Interviewer: The target is coenzyme PQQ synthesis protein D (PqqD) from Couchioplanes caeruleus: MYPTSVPTALLDVRVRRIGGDFLLSRADRSYSLSDSAAFIWQQIDGRRDATEIAHRLAAEYEVATDAALADTLGVLHELTGLGLLGHAETQTGTGA

The starting nanobody, numbered sequentially along its chain, is: EVQLVESGGGLVQAGGSLRLSCVASGISIKGKPLAWYRQPPGNERDWVATIAKFIKAYADSVKGRFTVSRDNAKNTLYLQMNSLEPEDTATYYCWDYEHKIWGQGTLVTVSS

A model of the two together, with the target as the first chain:
Amino acid sequence: MYPTSVPTALLDVRVRRIGGDFLLSRADRSYSLSDSAAFIWQQIDGRRDATEIAHRLAAEYEVATDAALADTLGVLHELTGLGLLGHAETQTGTGA
Amino acid sequence: EVQLVESGGGLVQAGGSLRLSCVASGISIKGKPLAWYRQPPGNERDWVATIAKFIKAYADSVKGRFTVSRDNAKNTLYLQMNSLEPEDTATYYCWDYEHKIWGQGTLVTVSS
Repeated sequence: MYPTSVPTALLDVRVRRIGGDFLLSRADRSYSLSDSAAFIWQQIDGRRDATEIAHRLAAEYEVATDAALADTLGVLHELTGLGLLGHAETQTGTGA
Repeated sequence: EVQLVESGGGLVQAGGSLRLSCVASGISIKGKPLAWYRQPPGNERDWVATIAKFIKAYADSVKGRFTVSRDNAKNTLYLQMNSLEPEDTATYYCWDYEHKIWGQGTLVTVSS
């Protein structure tokens, strides 16, 4: 994931909010997201890049932009590795 | 040098709860991906749950009943197991993705 990457959620990911927990489901697995990871997921619309998502995170949590970008890229990396993001990796210079 | 040591297993009645611990030494677990697996008697080792820096993942068979967590100060991975069923009977192992090492396992027996 790069600051200019544009993430997209896979269509078969289901979202549930149960009490204070933010949960995703896909196939035979369930995923519990931290508060910041849940916020980042909610900013994914197939149009915002990681930099814009990070700015929103920084504003929401009142943290430094560079820390917010690192957390945003980390969350997007984990979501990609878990198979929850679609073709967000098709930015310039990357395959698939 | 890197070691993982599980504890907390034992005999419990169906519907009961147990908390397993996995103490790491030789590494810091903070922010690192770690997992719980289990091996039922006579069966293969099955994935149960993973904890990463931002996200936790669970097999469908344990979701809503099991919770993975860590205590960075104690360098310990936990598995809280609630609403235990006889099918949860297994030896439970922790796994370090980075160093590709297993703990020795802790036996959980759930009786009806």

Designer: All structures and changes in binding here are computed, not measured.

Interviewer: Describe the change in predicted affinity when the binder's Ala52, in CDR2, goes to Arg.

Designer: Predicted affinity rises, and this variant becomes the reference. Alanine only grazes the target's Glu78, whereas arginine lies against both Glu78 and Leu82 on a target helix. No salt bridge appears, so the gain probably comes from the longer side chain covering more surface.

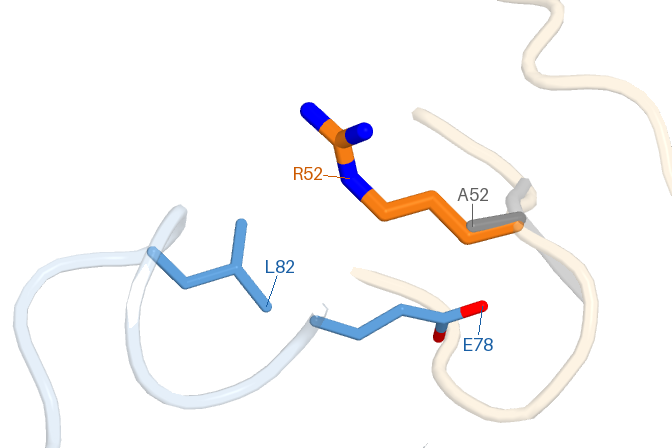
Ala52 to Arg beside Glu78 and Leu82, with the old side chain gray, the new one orange and target residues blue. The close-ups each come from a single predicted structure, whose polar contacts are dashed; the text follows the consensus of the predictions, so the two can differ.

Interviewer: Classify the effect on binding of Lys53 to Asn, Ile55 to Arg and Ala57 to Leu, all in CDR2.

Designer: Greatly decreased, by prediction, and the binder cannot be placed reliably. In the reference, Ile55 nestles among the target's Tyr31, Leu33, Glu78, Leu79 and Leu82. That largely greasy pocket seems a poor home for arginine's charge, though the other substitutions may contribute.

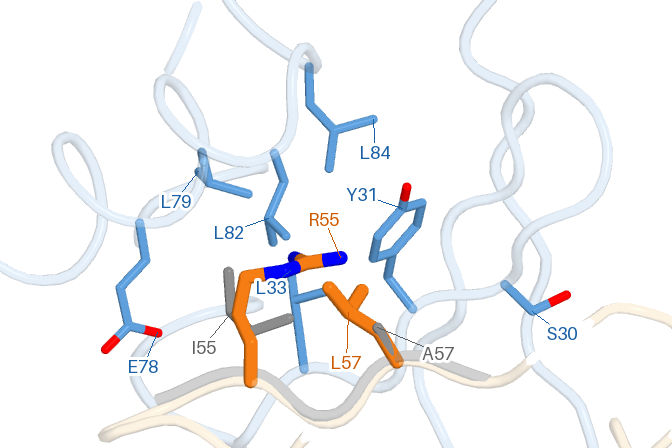
Ile55 to Arg and Ala57 to Leu, laid onto the reference pose near Tyr31, Leu33 and Leu79.

Interviewer: Should I expect Ser28 to Asn, Arg52 to Leu and Glu98 to Asp to leave binding intact, or change it?

Designer: Expect a change for the better, and all three carry forward into the new reference. Leucine keeps arginine's contacts with the target's Glu78 and Leu82, and may be a better nonpolar partner for Leu82. Binder positions 28, in CDR1, and 98, in CDR3, have no lasting target contact before or after, but the credit cannot be divided.

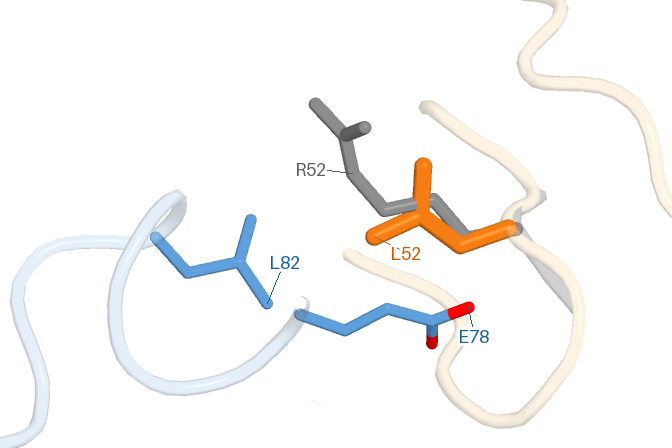
Arg52 to Leu beside the target's Glu78 and Leu82.

Interviewer: Following Leu52 to Ile, how does the binder compare with the reference?

Designer: It is predicted to bind far worse. Isoleucine still meets the target's Glu78 and Leu82, so the contacts don't explain the drop. Unlike alanine, arginine and leucine, it branches right next to the backbone, which might crowd this part of CDR2.

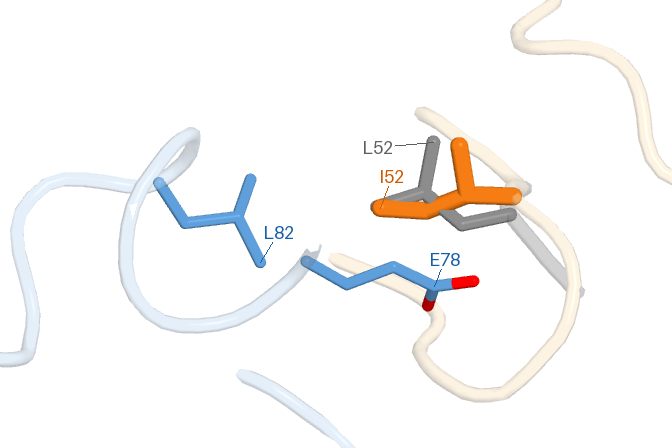
Leu52 to Ile beside the target's Glu78 and Leu82.

Interviewer: Do Ile55 to Asn, Lys56 to Arg and Ala57 to Pro reduce the binder's hold?

Designer: Yes, the predicted hold is greatly reduced, with no dependable binding arrangement. In the reference, Lys56 and Tyr58 form backbone hydrogen bonds with the target's Ser32 and Ser30, as paired strands do, and Ala57 between them rests on the target's Tyr31. Proline could distort that pairing, while asparagine puts a polar group in Ile55's pocket.

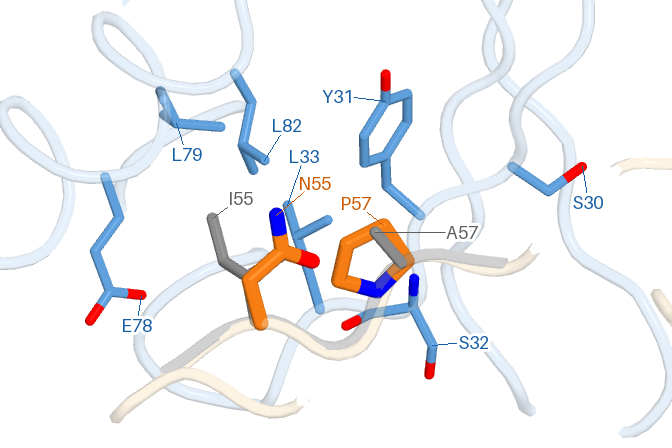
Ile55 to Asn and Ala57 to Pro, overlaid on the reference pose near Tyr31, Ser32 and Leu33.

Interviewer: Is the binder worse than the reference after Phe54 to His, in CDR2?

Designer: Yes, it is predicted to bind worse. Phenylalanine spreads across the target's Asp71, Gly74, Val75 and Glu78. Histidine keeps Val75 and Glu78 but loses Asp71 and Gly74, along with some hydrogen bonding to the target's Ser34. The smaller, more polar ring apparently covers this helix face less well.

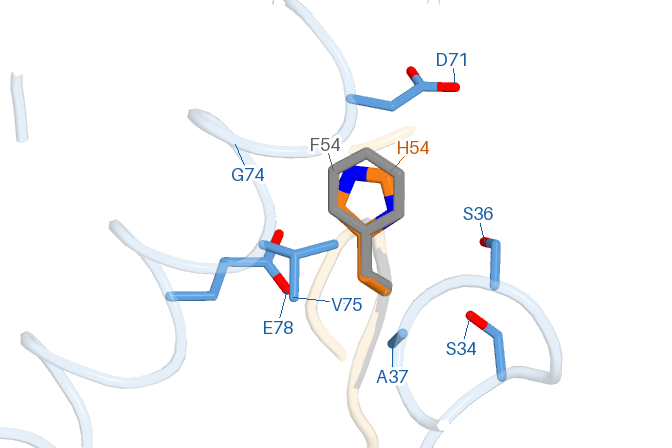
Phe54 to His near the target's Ser34, Asp71, Gly74, Val75 and Glu78.

Interviewer: What happens to predicted affinity with Leu52 to Phe, Lys53 to Val and Tyr58 to Phe?

Designer: It falls sharply, and the binder's position becomes uncertain. Lys53 and Tyr58 bond to the target's Glu78 and Ser30 through backbone atoms, which the replacements also have. A bulky ring at 52 or a branched valine at 53 might bend the loop out of register, but neither is isolated here.

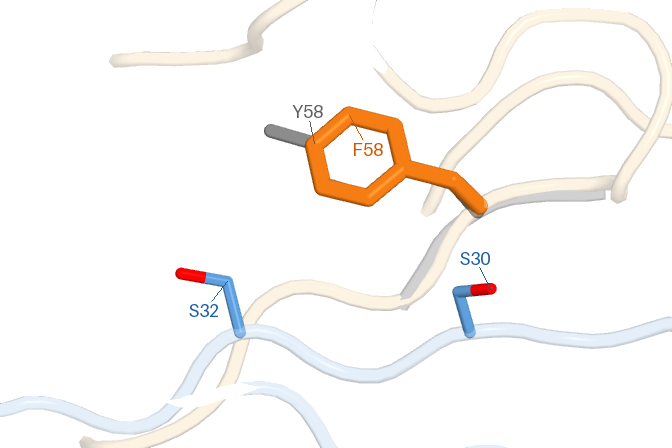
Tyr58 to Phe near the target's Ser30 and Ser32.

Interviewer: Is binding increased, decreased or unchanged by Leu52 to Ala, Phe54 to Leu and Ile55 to Val?

Designer: Predicted binding is heavily decreased, and no trustworthy complex emerges. All three side chains stay nonpolar but shrink, and all three face the target helix carrying Glu78. The starting design docks with Ala52, so that substitution alone seems unlikely to explain it. Together they probably leave too much space unfilled.

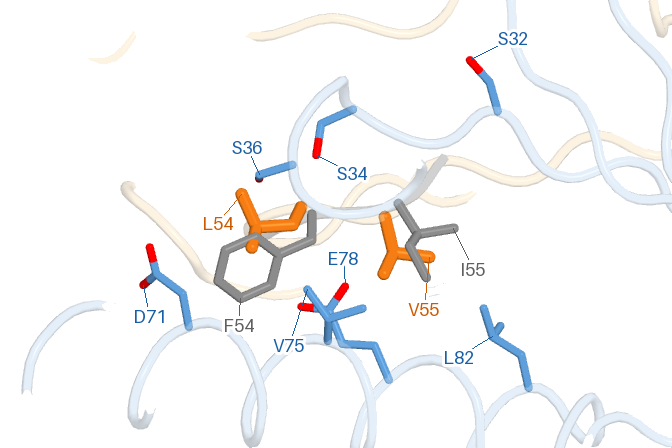
Phe54 to Leu and Ile55 to Val, laid onto the reference pose near Val75, Glu78 and Leu82.

Interviewer: Should I expect Leu52 to Pro to preserve binding or alter it?

Designer: Expect it to become much worse, with no clear docking position. Proline lacks leucine's reach toward the target's Glu78 and Leu82, but so does the original alanine. The likelier problem is its ring, which restricts the backbone just where residues 53 to 55 must line up to hydrogen-bond with Glu78.

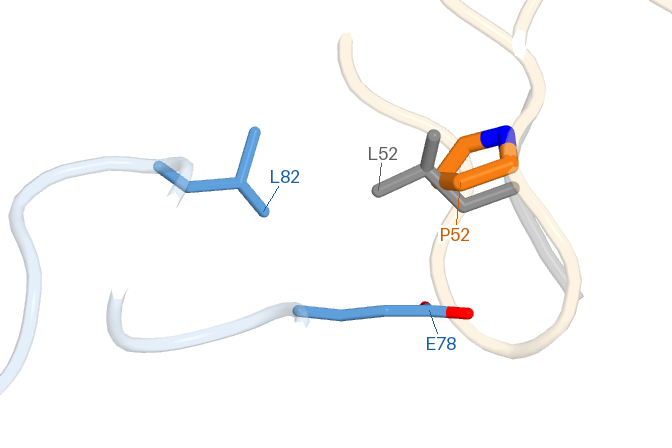
Leu52 to Pro near the target's Glu78 and Leu82.

Interviewer: With Lys53 to Ser, Ile55 to Phe and Ala57 to Gly, how does binding compare with the reference?

Designer: It is predicted to be far weaker, and the placement is unreliable. Phenylalanine is hydrophobic but may be too broad for Ile55's pocket. Glycine removes the methyl group that meets the target's Tyr31 and makes the strand more flexible. Any of the three substitutions could contribute.

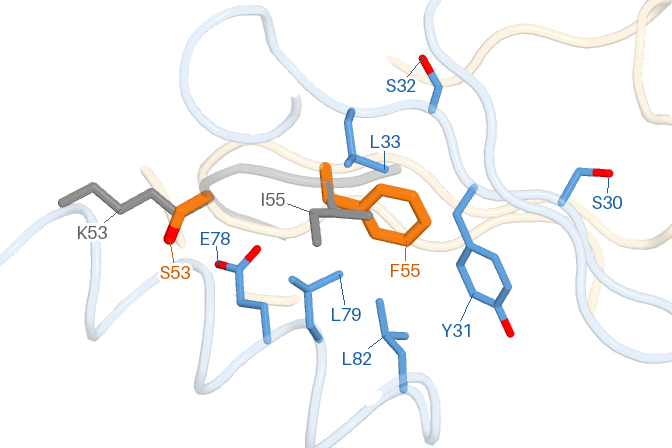
Ile55 to Phe and Lys53 to Ser, overlaid on the reference pose near Tyr31, Leu33 and Glu78.

Interviewer: Does Ile55 to His, on its own, loosen the hold?

Designer: Yes, the modelled hold weakens drastically, leaving no convincing complex. Here the loss belongs to position 55 alone. Isoleucine fits between the target's strand, at Tyr31 and Leu33, and its helix, at Leu79 and Leu82. A flat, polar ring probably matches neither the shape nor the chemistry of that space.

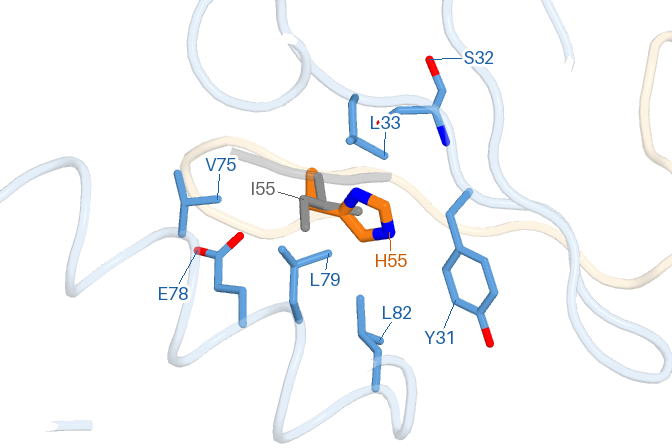
Ile55 to His, laid onto the reference pose among Tyr31, Leu33, Leu79 and Leu82.

Interviewer: Does Phe54 to Ile make a worse binder than the reference?

Designer: Yes, far worse by prediction, and it finds no settled position on the target. Even histidine keeps one, so hydrophobicity alone is not enough at 54. Isoleucine's short, branched side chain probably cannot span the target's helix from Asp71 to Glu78, and may disturb the backbone bonding with Ser34.

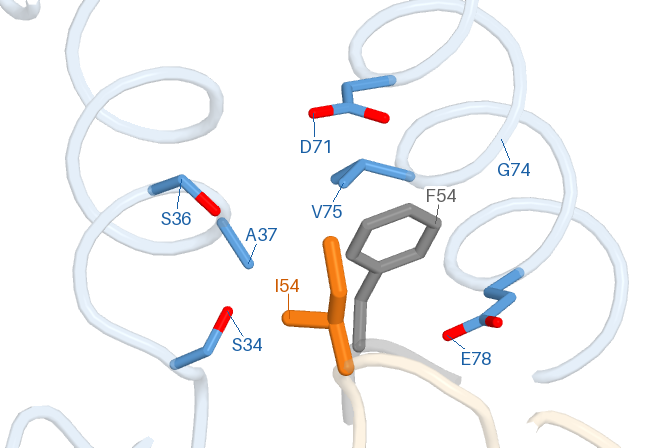
Phe54 to Ile, overlaid on the reference pose near Ser34, Asp71, Val75 and Glu78.

Interviewer: Describe predicted affinity after Phe54 to Met, Tyr58 to Phe and Ala59 to Gly.

Designer: It falls steeply. Like histidine, methionine touches the target's Val75 and Glu78 but gives up Asp71, Gly74 and some bonding to Ser34. Phe58 keeps the backbone bond to the target's Ser30, and position 59 still only brushes its Asp28. The visible losses are at 54, though the other substitutions may add to the cost.

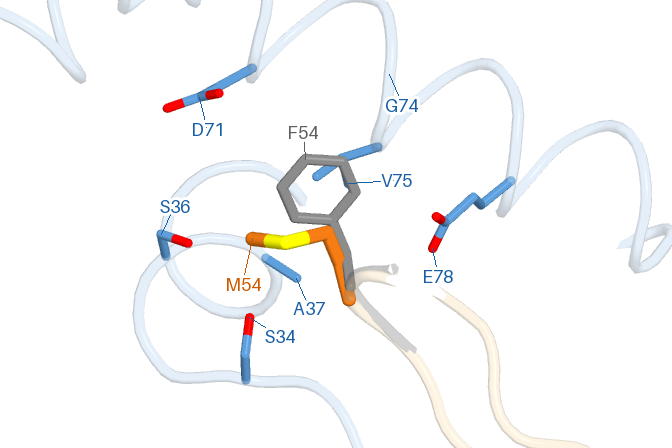
Phe54 to Met near the target's Asp71, Gly74, Val75 and Glu78.

Interviewer: How would you classify the effect of Phe54 to Leu, Ile55 to Ser and Tyr58 to Arg?

Designer: Predicted binding is strongly decreased, with no credible docking. Leucine removes the ring lying on the target's helix, and small, polar serine would leave the neighboring pocket mostly empty. Arginine could in principle keep Tyr58's backbone bond, but its own effect is unknown.

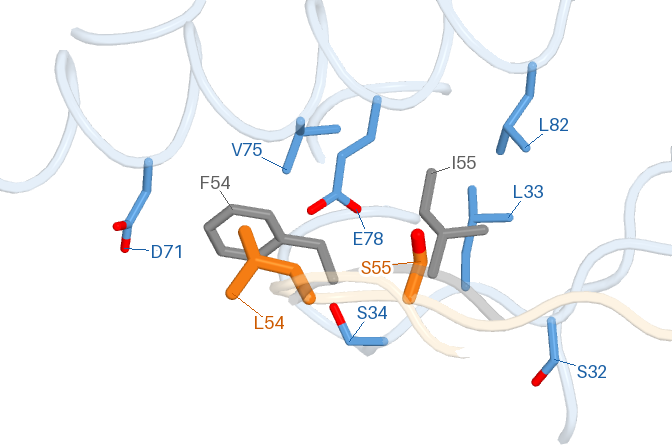
Phe54 to Leu and Ile55 to Ser, laid onto the reference pose near Leu33, Val75 and Leu82.

Interviewer: Should binding stay intact with Leu52 to Ile, Phe54 to Val and Ile55 to Val?

Designer: No, it is expected to worsen greatly, and the model cannot place the binder with certainty. Isoleucine at 52 is already costly alone. The valines would also offer less surface to the target's Val75 and Leu33, so keeping everything nonpolar seems no substitute for the fit.

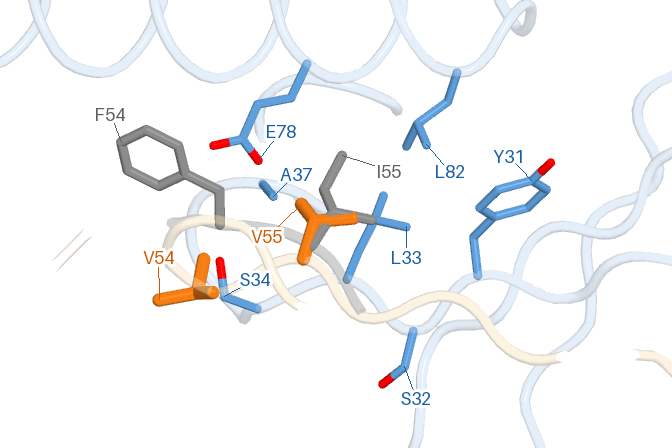
Phe54 to Val and Ile55 to Val, overlaid on the reference pose near Leu33, Ser34 and Glu78.

Interviewer: Following Leu52 to Arg, Phe54 to Leu and Ile55 to Thr, how does the binder compare?

Designer: It is predicted to bind much worse than the reference, again without a reliable arrangement. Arginine works at 52 in an earlier reference, so suspicion falls mainly on the other two. Threonine branches like isoleucine but is shorter and brings a hydroxyl into the greasy pocket, while leucine lacks phenylalanine's breadth.

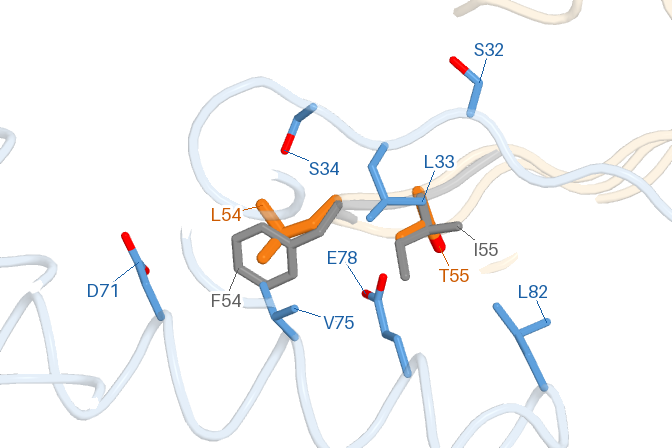
Phe54 to Leu and Ile55 to Thr, laid onto the reference pose near Leu33, Val75 and Glu78.

Interviewer: Do Leu52 to Glu, Ala57 to Gly and Tyr58 to His weaken the hold?

Designer: Yes, the predicted hold is reduced. Glu52 loses the target's Leu82 and puts a negative charge beside its Glu78, where repulsion is likely. Gly57 only skims the target's Ser30 and Tyr31, while His58 keeps the backbone bond to Ser30. The changes at 52 and 57 are both plausible causes.

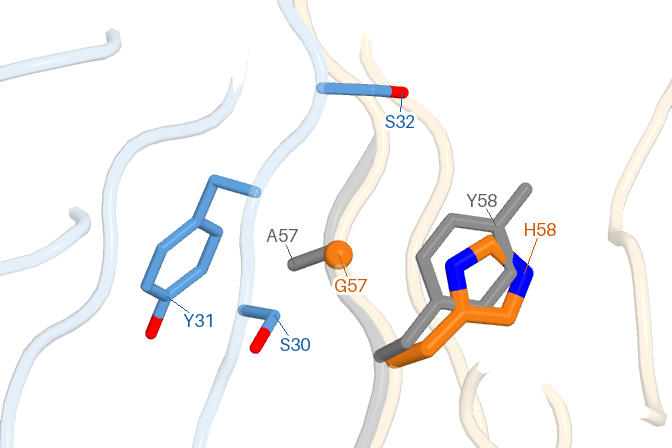
Tyr58 to His and Ala57 to Gly beside the target's Ser30, Tyr31 and Ser32.

Interviewer: Which design is best overall?

Designer: The one carrying Ser28 to Asn, Ala52 to Leu and Glu98 to Asp. It is predicted to bind far better than the start, with a confidently modelled interface: EVQLVESGGGLVQAGGSLRLSCVASGINIKGKPLAWYRQPPGNERDWVATILKFIKAYADSVKGRFTVSRDNAKNTLYLQMNSLEPEDTATYYCWDYDHKIWGQGTLVTVSS

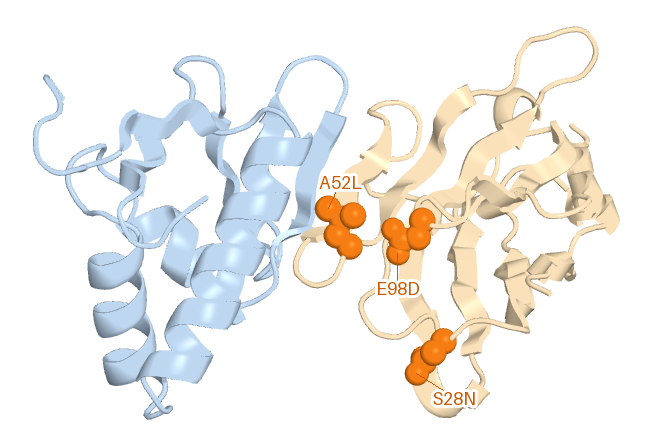
The whole final complex, with the target pale blue, the binder pale orange and side chains differing from the start as orange spheres.

Interviewer: What does this target want from a binder?

Designer: The predictions favor a CDR2 that pairs with the target's strand and covers the adjacent helix. The backbones of binder residues 54, 56 and 58 bond to the target's Ser34, Ser32 and Ser30, and those of 53 to 55 bond to Glu78. Framework residues Trp47, Asp60 and Lys63 add contacts around the target's Asp28 to Ser30, though none is varied here.

Among side chains, they favor phenylalanine's broad ring at 54 and isoleucine's compact hydrophobic shape at 55, as every variant replacing either fares worse. Position 52 appears to want enough length to reach the target's Leu82, with leucine in the best design. Alanine suits 57 against the target's Tyr31, although it changes only alongside other substitutions.

The predictions argue against isoleucine or proline at 52, less broad side chains at 54 and histidine at 55. With less certainty, because these come in combinations, they also disfavor negative charge beside the target's Glu78, other polar or differently sized residues at 55, and proline or glycine in the pairing strand.